The chemical problem at this site was one of mixed character. The target, a bacterial DUF4325 domain-containing protein, presented a greasy patch built from helix residues I57, L61, L82, L85 and A86 and strand residues V68 and L70. Around it stood three lysines, K69, K83 and K87, and a polar loop running from S72 to N74. A binder therefore had to bury nonpolar side chains in the middle while coping with positive charge and polar groups at the rim.

The starting binder was a nanobody, which reaches its target through three loops, CDR1, CDR2 and CDR3. Residues are numbered sequentially along each chain. Structures and outcomes alike were computed, not measured: models built the interfaces, and the effects on binding were predicted from them.

Target sequence: MIIQLNKFGTTLTSRQDGKEACNAYSSTLGSVADNEEIKIDFDGVVTFTPSWADEFITPILKIYGNRVKLMSTNNPSVNATLKLLAKIG

Starting nanobody sequence: QVQLVESGGGSVQAGGSLRLSCVASGDIDSFLLLGWFRQAPGKEREGVAALSRFLKSTYYADSVKGRFTVSLDNAKNTVYLQMNSLKPEDTALYYCAASDTPSSEELDPGLYNYWGQGTQVTVSA

A model of the two together, with the target as the first chain:
């Protein structure tokens, strides 16, 4: 399964929007097979903040663990957010 | 400017153990991926083990699963590779590497930007 974050917009900044995006995607996530990987696709994302990411990605990591993968990106906003969340978690 | 310095290589008999260390001169928190790679004479460099700091996940080549363990000590800015049940085919120059970007191909050397100079591991029959 590939989750294209740009389906939620290019400026992913609000905690509330991240929570709503996670809730909206929950039924699709429920259909993931036991050994199926979940890949996060950052393509098209311009701004990505810890608040939005913590409401969307963090719950998915808690449920699916090692099945979650991150697709490559050179976006500095994404990389800074991931580094911060890695430090806090 | 980040430098990676490997240590802990040496010669052991088959069935033995070694622990490799990789010390980062900068803040290891600036990396999302930390990995170990190896190159035997006449072969291409291959991924051995990797750790994703954000995902808190570890990845291993099939040839080393169950025998090798990658770990991170943030306080010491150090990545470890514990190598158990060593075999002659594990003989290689071992490299520490790091990336400041995410990747779903954690064992692909082409996705790593920072490299150590390597430490030799030799396993005799």
């Amino acid at each position: 399964m590939i989750i294209q974050l740009n389906k939620f917009g290019t400026t992913l900044t609000s905690r509330q929007d991240g929570k709503e995006a996670c809730n909206a995607y929950s039924s699709t996530l429920g259909s993931v097979a036991d050994n199926e990987e979940i890949k996060i696709d950052f393509d098209g994302v311009v701004t990505f903040t810890p608040s939005w990411a913590d409401e969307f990605i963090t719950p998915i990591l808690k449920i699916y663990g090692n099945r979650v993968k991150l697709m490559s990106t050179n976006n500095p906003s994404v990389n800074a957010t991931l580094k911060l969340l890695a430090k806090i978690g | 400017q980040v430098q990676l310095v490997e240590s802990g290589g040496g010669s052991v008999q088959a069935g033995g153990s070694l622990r490799l260390s990789c010390v980062a001169s900068g803040d290891i928190d600036s990396f999302l991926l930390l990995g170990w790679f190896r190159q035997a004479p006449g072969k291409e460099r291959e991924g051995v083990a990797a750790l994703s700091r954000f995902l808190k996940s570890t990845y291993y080549a099939d040839s080393v699963k169950g025998r090798f363990t990658v770990s991170l000590d943030n306080a010491k800015n150090t990545v470890y590779l514990q190598m158990n049940s060593l075999k002659p085919e594990d003989t290689a120059l071992y490299y520490c590497a790091a990336s400041d970007t995410p990747s779903s191909e954690e064992l692909d050397p082409g996705l790593y930007n920072y490299w150590g100079q390597g430490t030799q591991v030799t396993v005799s029959a």

In the starting model, F54 and L55 of CDR2 covered much of the greasy patch. CDR1 lay near K83 and K87, and CDR3 ran along L70, K69 and S72. This nanobody was the first reference. Each mutant was compared with the reference of the moment, and replaced it only if its predicted binding was better.

## Mutant 1: S103H and E106R

Both edits fell in CDR3. In the reference, S103 hydrogen-bonded to the target's S72, and E106 formed a salt bridge with the target's K69. The edits put a larger, aromatic side chain at 103 and reversed the charge at 106.

The double mutant was far less likely to bind, by the model, and the reference stayed. H103 still lay against S72 but had lost the hydrogen bond, while R106 placed a positive charge close to the positive K69. That repulsion probably contributed, although the pair could not show how much each edit mattered.

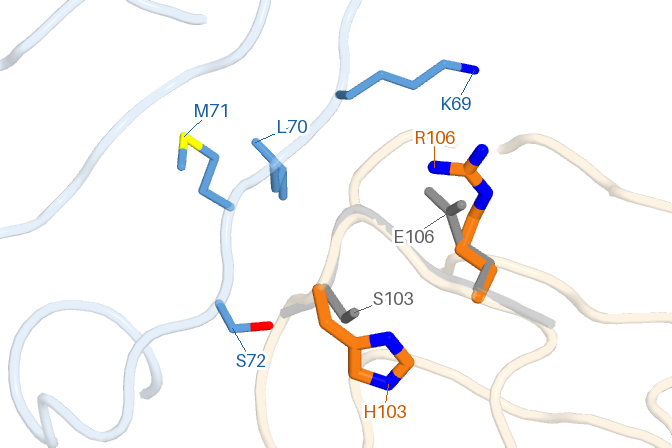
The S103H and E106R edits, with the old side chains in gray, the new ones in orange, and target residues K69, L70, M71 and S72 in blue. In every panel, a dashed line is a polar contact in that particular model; the description keeps to bonds found in a majority of the models.

## Mutant 2: L55W

L55, in CDR2, rested on the target's V68 and L70, two nonpolar strand residues. The edit kept the position nonpolar but exchanged a medium-sized side chain for the largest one available.

The edit was predicted to destabilize the complex strongly, so L55 was kept. The model could not place W55 with any confidence, so there were no new contacts to interpret. One reading is that the space beside V68 and L70 was too small for tryptophan's bulk.

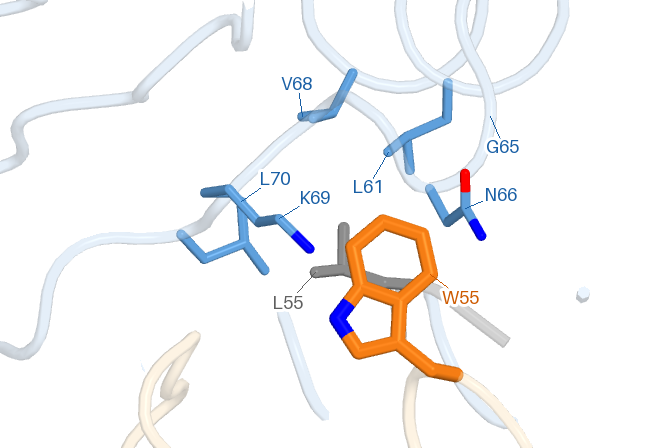
The L55W edit, shown with target residues L61, G65, N66, V68, K69 and L70.

## Mutant 3: F54V

F54, the neighbor of L55 in CDR2, had the widest reach of any binder residue. It touched the target's I57, L61, L70, L82, L85 and A86. Valine is also nonpolar, but smaller and without an aromatic ring.

Predicted binding was reduced, plainly though not drastically, and F54 stayed. V54 reached only L70 and L82. Elsewhere, the binder's K56 gained a hydrogen bond to the backbone of A86, and E106 also came to rest on K69. These gains apparently did not make up for the greasy surface left uncovered.

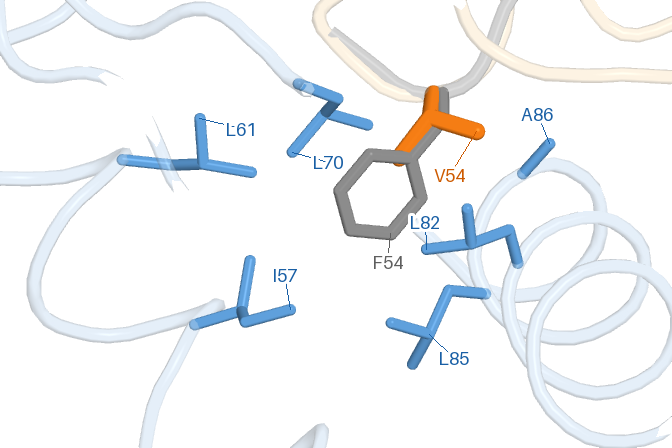
The F54V edit, shown with target residues I57, L61, L70, L82, L85 and A86.

## Mutant 4: S30D

S30, in CDR1, made a hydrogen bond through its backbone to the target's K83. The edit replaced a small neutral side chain with a negatively charged one, in a region where K87 was also close by.

This mutant was more likely to bind, by the model, and it became the new reference, carrying D30. The listed contact was the same as before, a backbone hydrogen bond to K83, so contacts alone did not explain the gain. A plausible reason is the general attraction between a negative charge and nearby lysines.

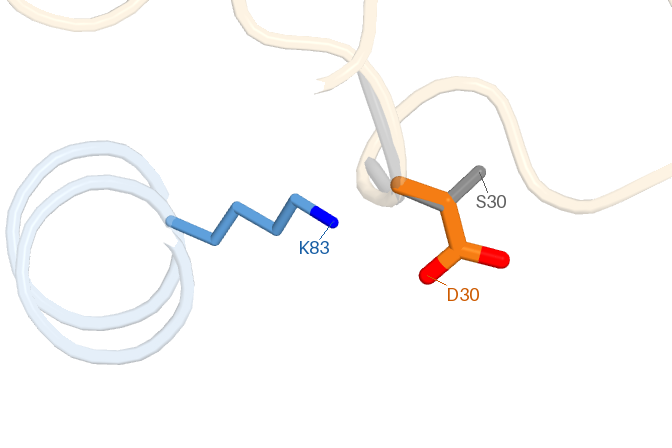
The S30D edit, shown with target residue K83.

## Mutant 5: S104P

S104, in CDR3, lay against the target's K69, and its backbone was hydrogen-bonded to the backbone of L70. Proline is nonpolar where serine is polar.

The edit was predicted to stabilize the complex, and P104 joined D30 in the reference. The new residue sat against M71. The model also lost some contacts: L55 no longer touched K69, and S103 gave up its hydrogen bond to S72. The contact list therefore did not fully account for the improvement, though a nonpolar side chain does suit a neighbor like M71.

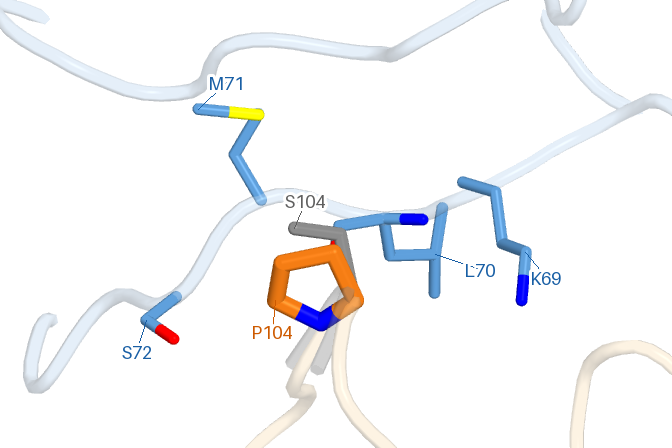
The S104P edit, shown with target residues K69, L70, M71 and S72.

## Mutant 6: P102W

P102, also in CDR3, touched the target's L70, T73 and L82, and its backbone was hydrogen-bonded to S72. The edit replaced a compact side chain with a very large aromatic one.

Predicted binding was greatly reduced, and the reference kept P102. W102 held on to L70, with its side chain also hydrogen-bonding to that residue's backbone, and its own backbone now bonded to N79. It lost T73 and L82, however. The disturbance spread: L55 left V68, P104 moved from M71 to S72, and E106 lost its salt bridge with K69. Tryptophan's size probably forced this rearrangement.

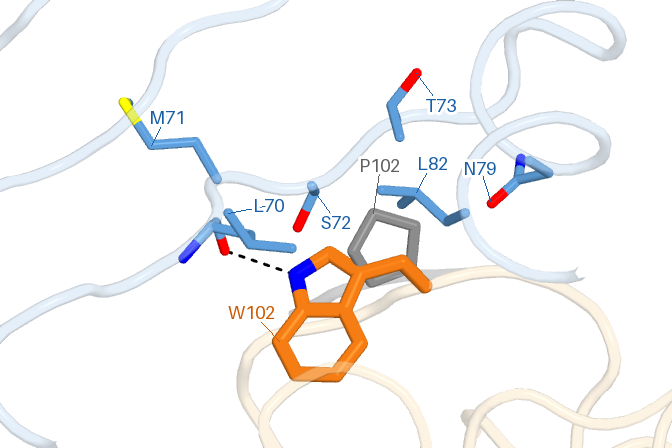
The P102W edit, shown with target residues L70, M71, S72, T73, N79 and L82.

## Mutant 7: F54A and D100N

This mutant returned to F54, which in the current reference touched I57, L61, L70, L82 and L85, and cut it down to alanine. The second edit, in CDR3, removed the negative charge of D100, which had only slight contact with the target's N79 and K83.

The double mutant was far less likely to bind, by the model, and neither edit was kept. A54 touched only L82, while N100 stayed about where D100 had been. L55 picked up L61 and K69, and K56 gained a hydrogen bond to the backbone of L85, but D30 lost its backbone bond to K83. The shrunken side chain at 54 was the likelier cause, though this pair could not prove it.

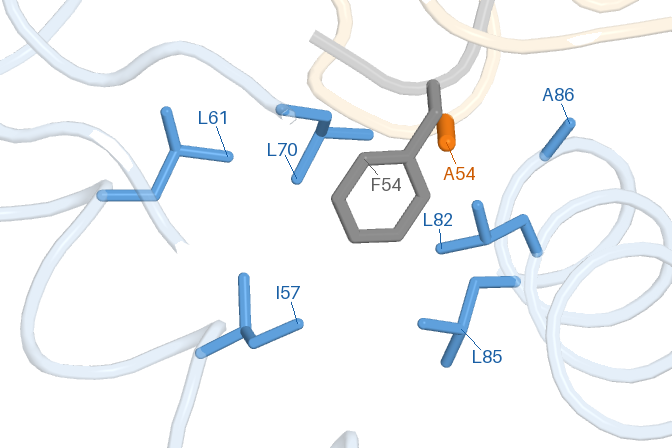
The F54A edit, shown with target residues I57, L61, L70, L82, L85 and A86.

## Mutant 8: D29S and P102I

D29, in CDR1, lay against the target's K87. P102 had the contacts described above. The edits removed a negative charge at 29 and placed a bulkier nonpolar side chain at 102.

Together they were predicted to destabilize the complex strongly, so the reference was unchanged. The contacts gave little warning. S29 still met K87, and I102 kept L70, T73 and L82 while adding F42, though its backbone bond to S72 was gone. L32 gained N79, S103 regained its bond to S72, and P104 touched S72. More contacts did not mean better predicted binding, and the cause was left open.

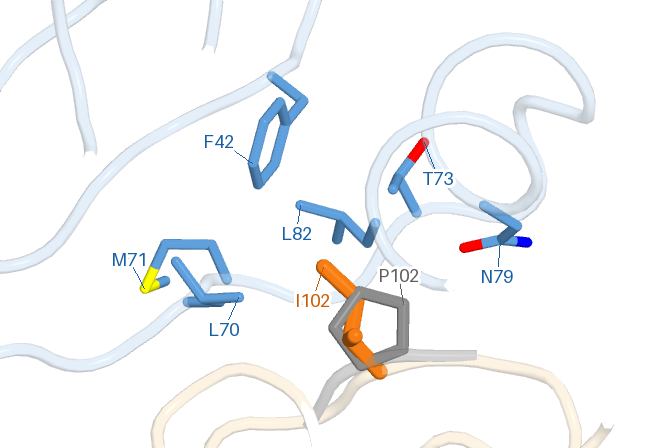
The P102I edit, shown with target residues F42, L70, M71, T73, N79 and L82.

## Mutant 9: L32Y and L55I

L32, in CDR1, sat against the target's L82 and K83, and L55 against V68 and L70. One edit introduced a larger aromatic residue with a polar hydroxyl; the other swapped leucine for its isomer, the same size but branched differently.

The pair was far less likely to bind, by the model, and both leucines stayed. Y32 moved to L70, abandoning L82 and K83, while I55 kept V68 but exchanged L70 for N66. K56 gained a hydrogen bond to the backbone of A86, and R53 lost its contact with that residue. Trading a greasy neighbor for polar N66 may have hurt, but the two effects could not be separated.

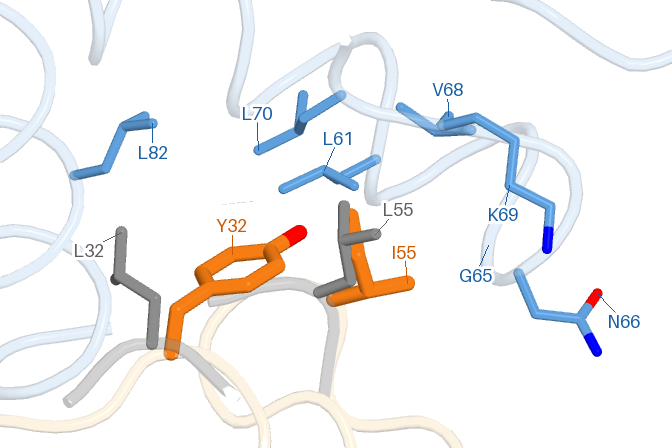
The L32Y and L55I edits, shown with target residues L61, G65, N66, V68, K69, L70 and L82.

## Mutant 10: R53L and P102G

R53, in CDR2, rested on the target's A86. The edits replaced it with an uncharged, nonpolar leucine and stripped position 102 down to glycine, which has no side chain beyond a hydrogen.

Predicted binding was greatly reduced, and the reference was kept. L53 had little contact with A86, and G102 only grazed L70, M71 and S72. This happened despite new polar contacts: salt bridges from D30 to K87 and from D100 to K83, and a hydrogen bond from K56 to the backbone of A86. The lost nonpolar contact at 102 may have outweighed them, but the share owed to R53L is unknown.

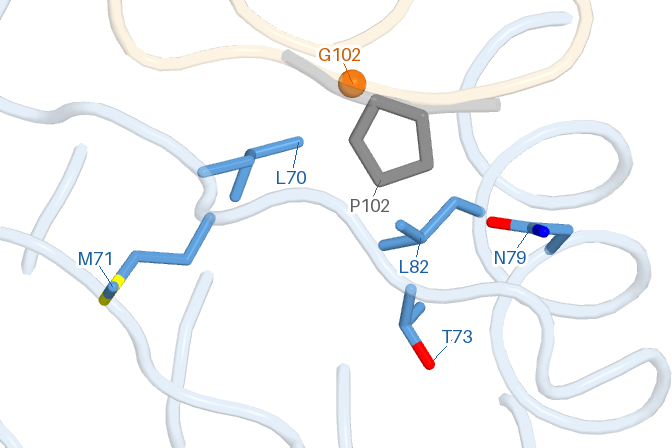
The P102G edit, shown with target residues L70, M71, T73, N79 and L82.

## Mutant 11: F54L

Here F54 was exchanged for leucine, a good-sized nonpolar side chain that lacks only the ring. F54 still covered I57, L61, L70, L82 and L85 in the reference.

The edit was predicted to destabilize the complex strongly, and F54 remained. L54 kept most of the patch, losing I57 and adding A86. D30 formed a salt bridge with K87 but lost its backbone bond to K83. With so much contact preserved, loss of the aromatic ring is the simplest candidate for the cause.

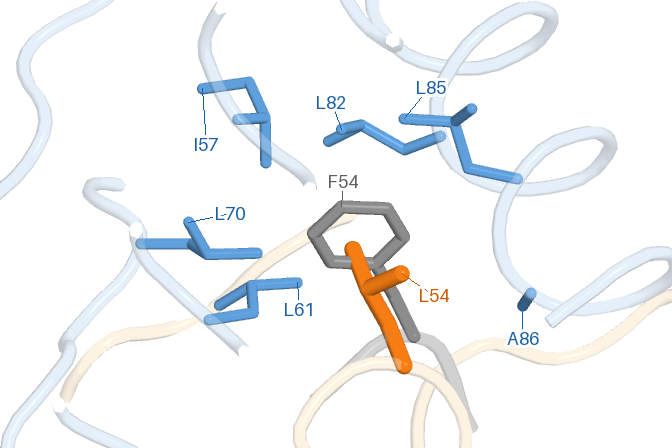
The F54L edit, shown with target residues I57, L61, L70, L82, L85 and A86.

## Mutant 12: D29Q

D29 was tested alone, its contact with K87 being the only one listed. Glutamine is longer, polar and uncharged.

Predicted binding was essentially unchanged, so the edit was not carried forward. Q29 still lay against K87. The negative charge at 29 apparently contributed little that a neutral polar side chain could not replace.

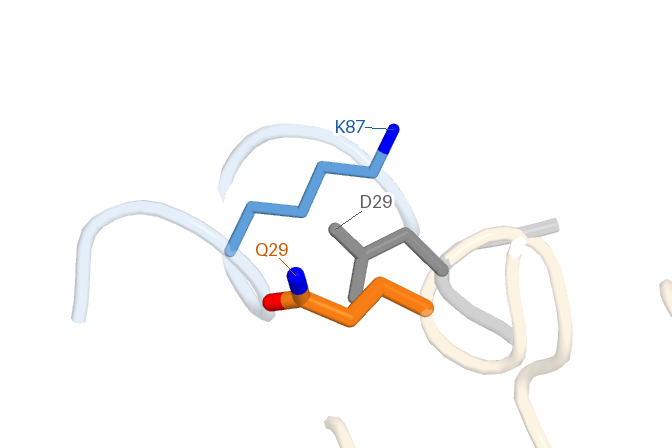
The D29Q edit, shown with target residue K87.

## Mutant 13: P102I

This was the isoleucine edit from mutant 8, now without D29S. P102 touched L70, T73 and L82, with its backbone bonded to S72.

The single mutant was less likely to bind, by the model, and P102 stayed. The drop was plain but smaller than that of the earlier pair. I102 again added F42 and lost the backbone bond to S72, while L32 gained N79 and P104 gained S72. Isoleucine was thus unfavorable by itself, even though it kept every side-chain contact of proline; the contacts do not say why.

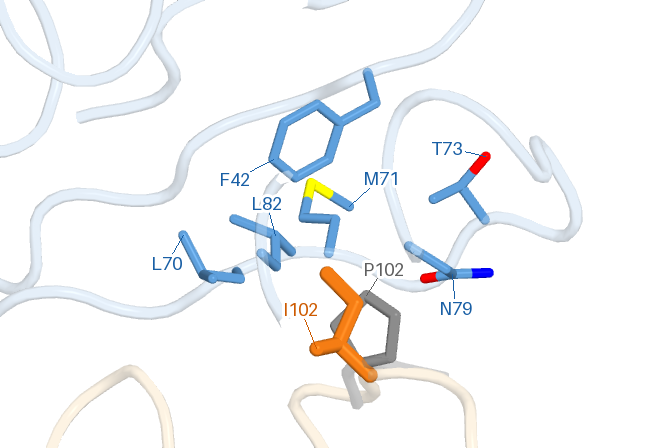
The P102I edit, shown with target residues F42, L70, M71, T73, N79 and L82.

## Mutant 14: T101Q and L111E

Both edits lay in CDR3. T101 touched the target's N79, and L111 had no steady contact with the target. The edits brought in a longer polar side chain at 101 and a negative charge in place of a greasy residue at 111.

The pair was predicted to stabilize the complex, and both edits entered the reference. Q101 moved from N79 to N74, and E111 hydrogen-bonded to S72. Polar side chains plausibly suit this polar loop, but the credit belongs to the pair, since neither edit was tried alone.

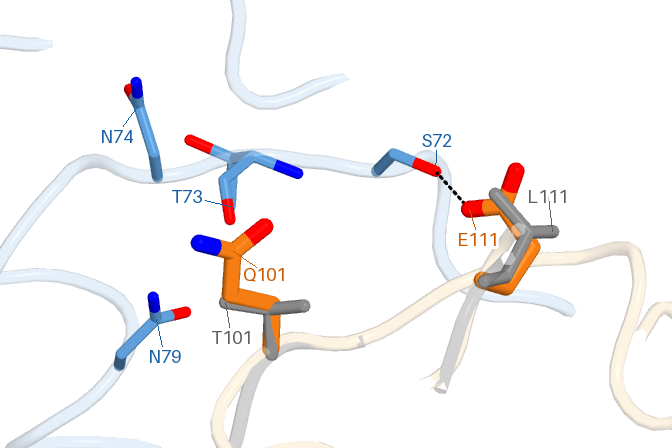
The T101Q and L111E edits, shown with target residues S72, T73, N74 and N79.

## Mutant 15: L32V and E106S

L32 touched L82 and K83, and E106 held K69 through a salt bridge and close packing. The edits shortened the first side chain and removed the charge of the second.

Predicted binding was greatly reduced, and the reference did not change. Neither V32 nor S106 could be placed confidently. Loss of the charge pairing with K69 is a reasonable suspect, but L32V may have done equal harm.

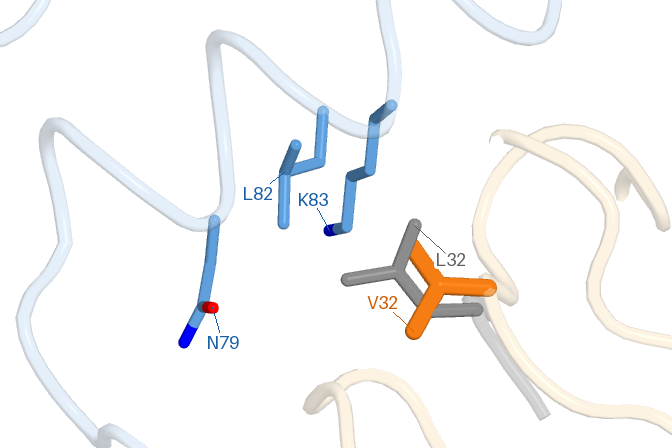
The L32V edit, shown with target residues N79, L82 and K83.

## Mutant 16: F54A

Finally, alanine was tried at 54 without D100N. F54 covered I57, L61, L70, L82 and L85 in the reference.

The edit alone made the nanobody far less likely to bind, by the model. A54 kept only L82. K56 came to touch G89, Y59 touched K69, and the backbone of P102 bonded to S72, but none of this rescued the prediction. F54A was therefore damaging without any help from D100N.

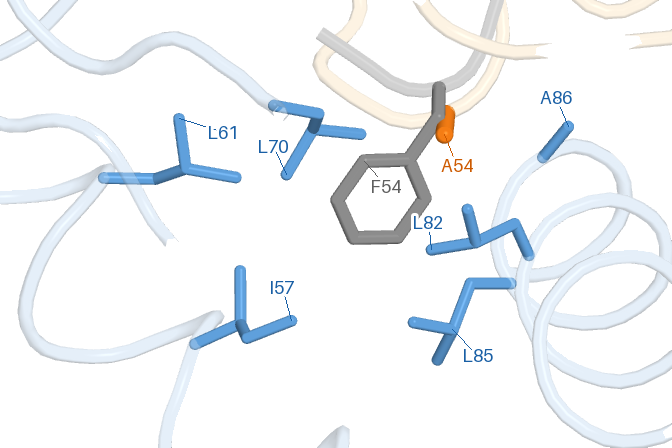
The F54A edit, shown with target residues I57, L61, L70, L82, L85 and A86.

## The final reference

The best design overall was the reference set by mutant 14, carrying S30D, S104P, T101Q and L111E. It was far more likely to bind than the starting nanobody, by the model, and its interface was predicted with confidence.

Final nanobody sequence: QVQLVESGGGSVQAGGSLRLSCVASGDIDDFLLLGWFRQAPGKEREGVAALSRFLKSTYYADSVKGRFTVSLDNAKNTVYLQMNSLKPEDTALYYCAASDQPSPEELDPGEYNYWGQGTQVTVSA

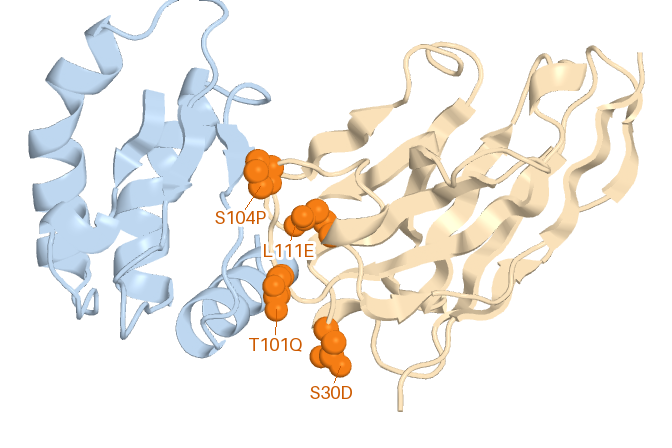
The whole final complex, with the target in pale blue, the binder in pale orange, and the side chains that differ from the start as orange spheres.

## What this target wants from a binder

The predictions favor a large aromatic side chain at 54, over the patch formed by I57, L61, L70, L82 and L85. Valine, leucine and alanine all lowered predicted binding, so greasiness alone was not enough. Beside it, leucine at 55 is favored against V68 and L70: tryptophan failed alone, and isoleucine failed in a pair. Leucine at 32 also looks worth keeping, though both of its replacements were tested alongside other edits.

In CDR3, proline is favored at 102. Isoleucine and tryptophan were each unfavorable alone, and glycine was unfavorable in a pair. Proline at 104, near M71, improved the prediction.

Around the rim, the predictions favor negative charge facing the lysines: aspartate at 30 near K83, and glutamate at 106 against K69. The case for E106 is less certain, because arginine and serine there were tried only in pairs. Position 29 tolerated a neutral polar residue. Near S72 and N74, glutamine at 101 and glutamate at 111 helped as a pair.

What to avoid, then, is trimming or flattening the greasy center, forcing tryptophan into 55 or 102, and setting positive charge beside K69. Nor should contacts simply be counted, since several mutants gained some and were still predicted to bind less well.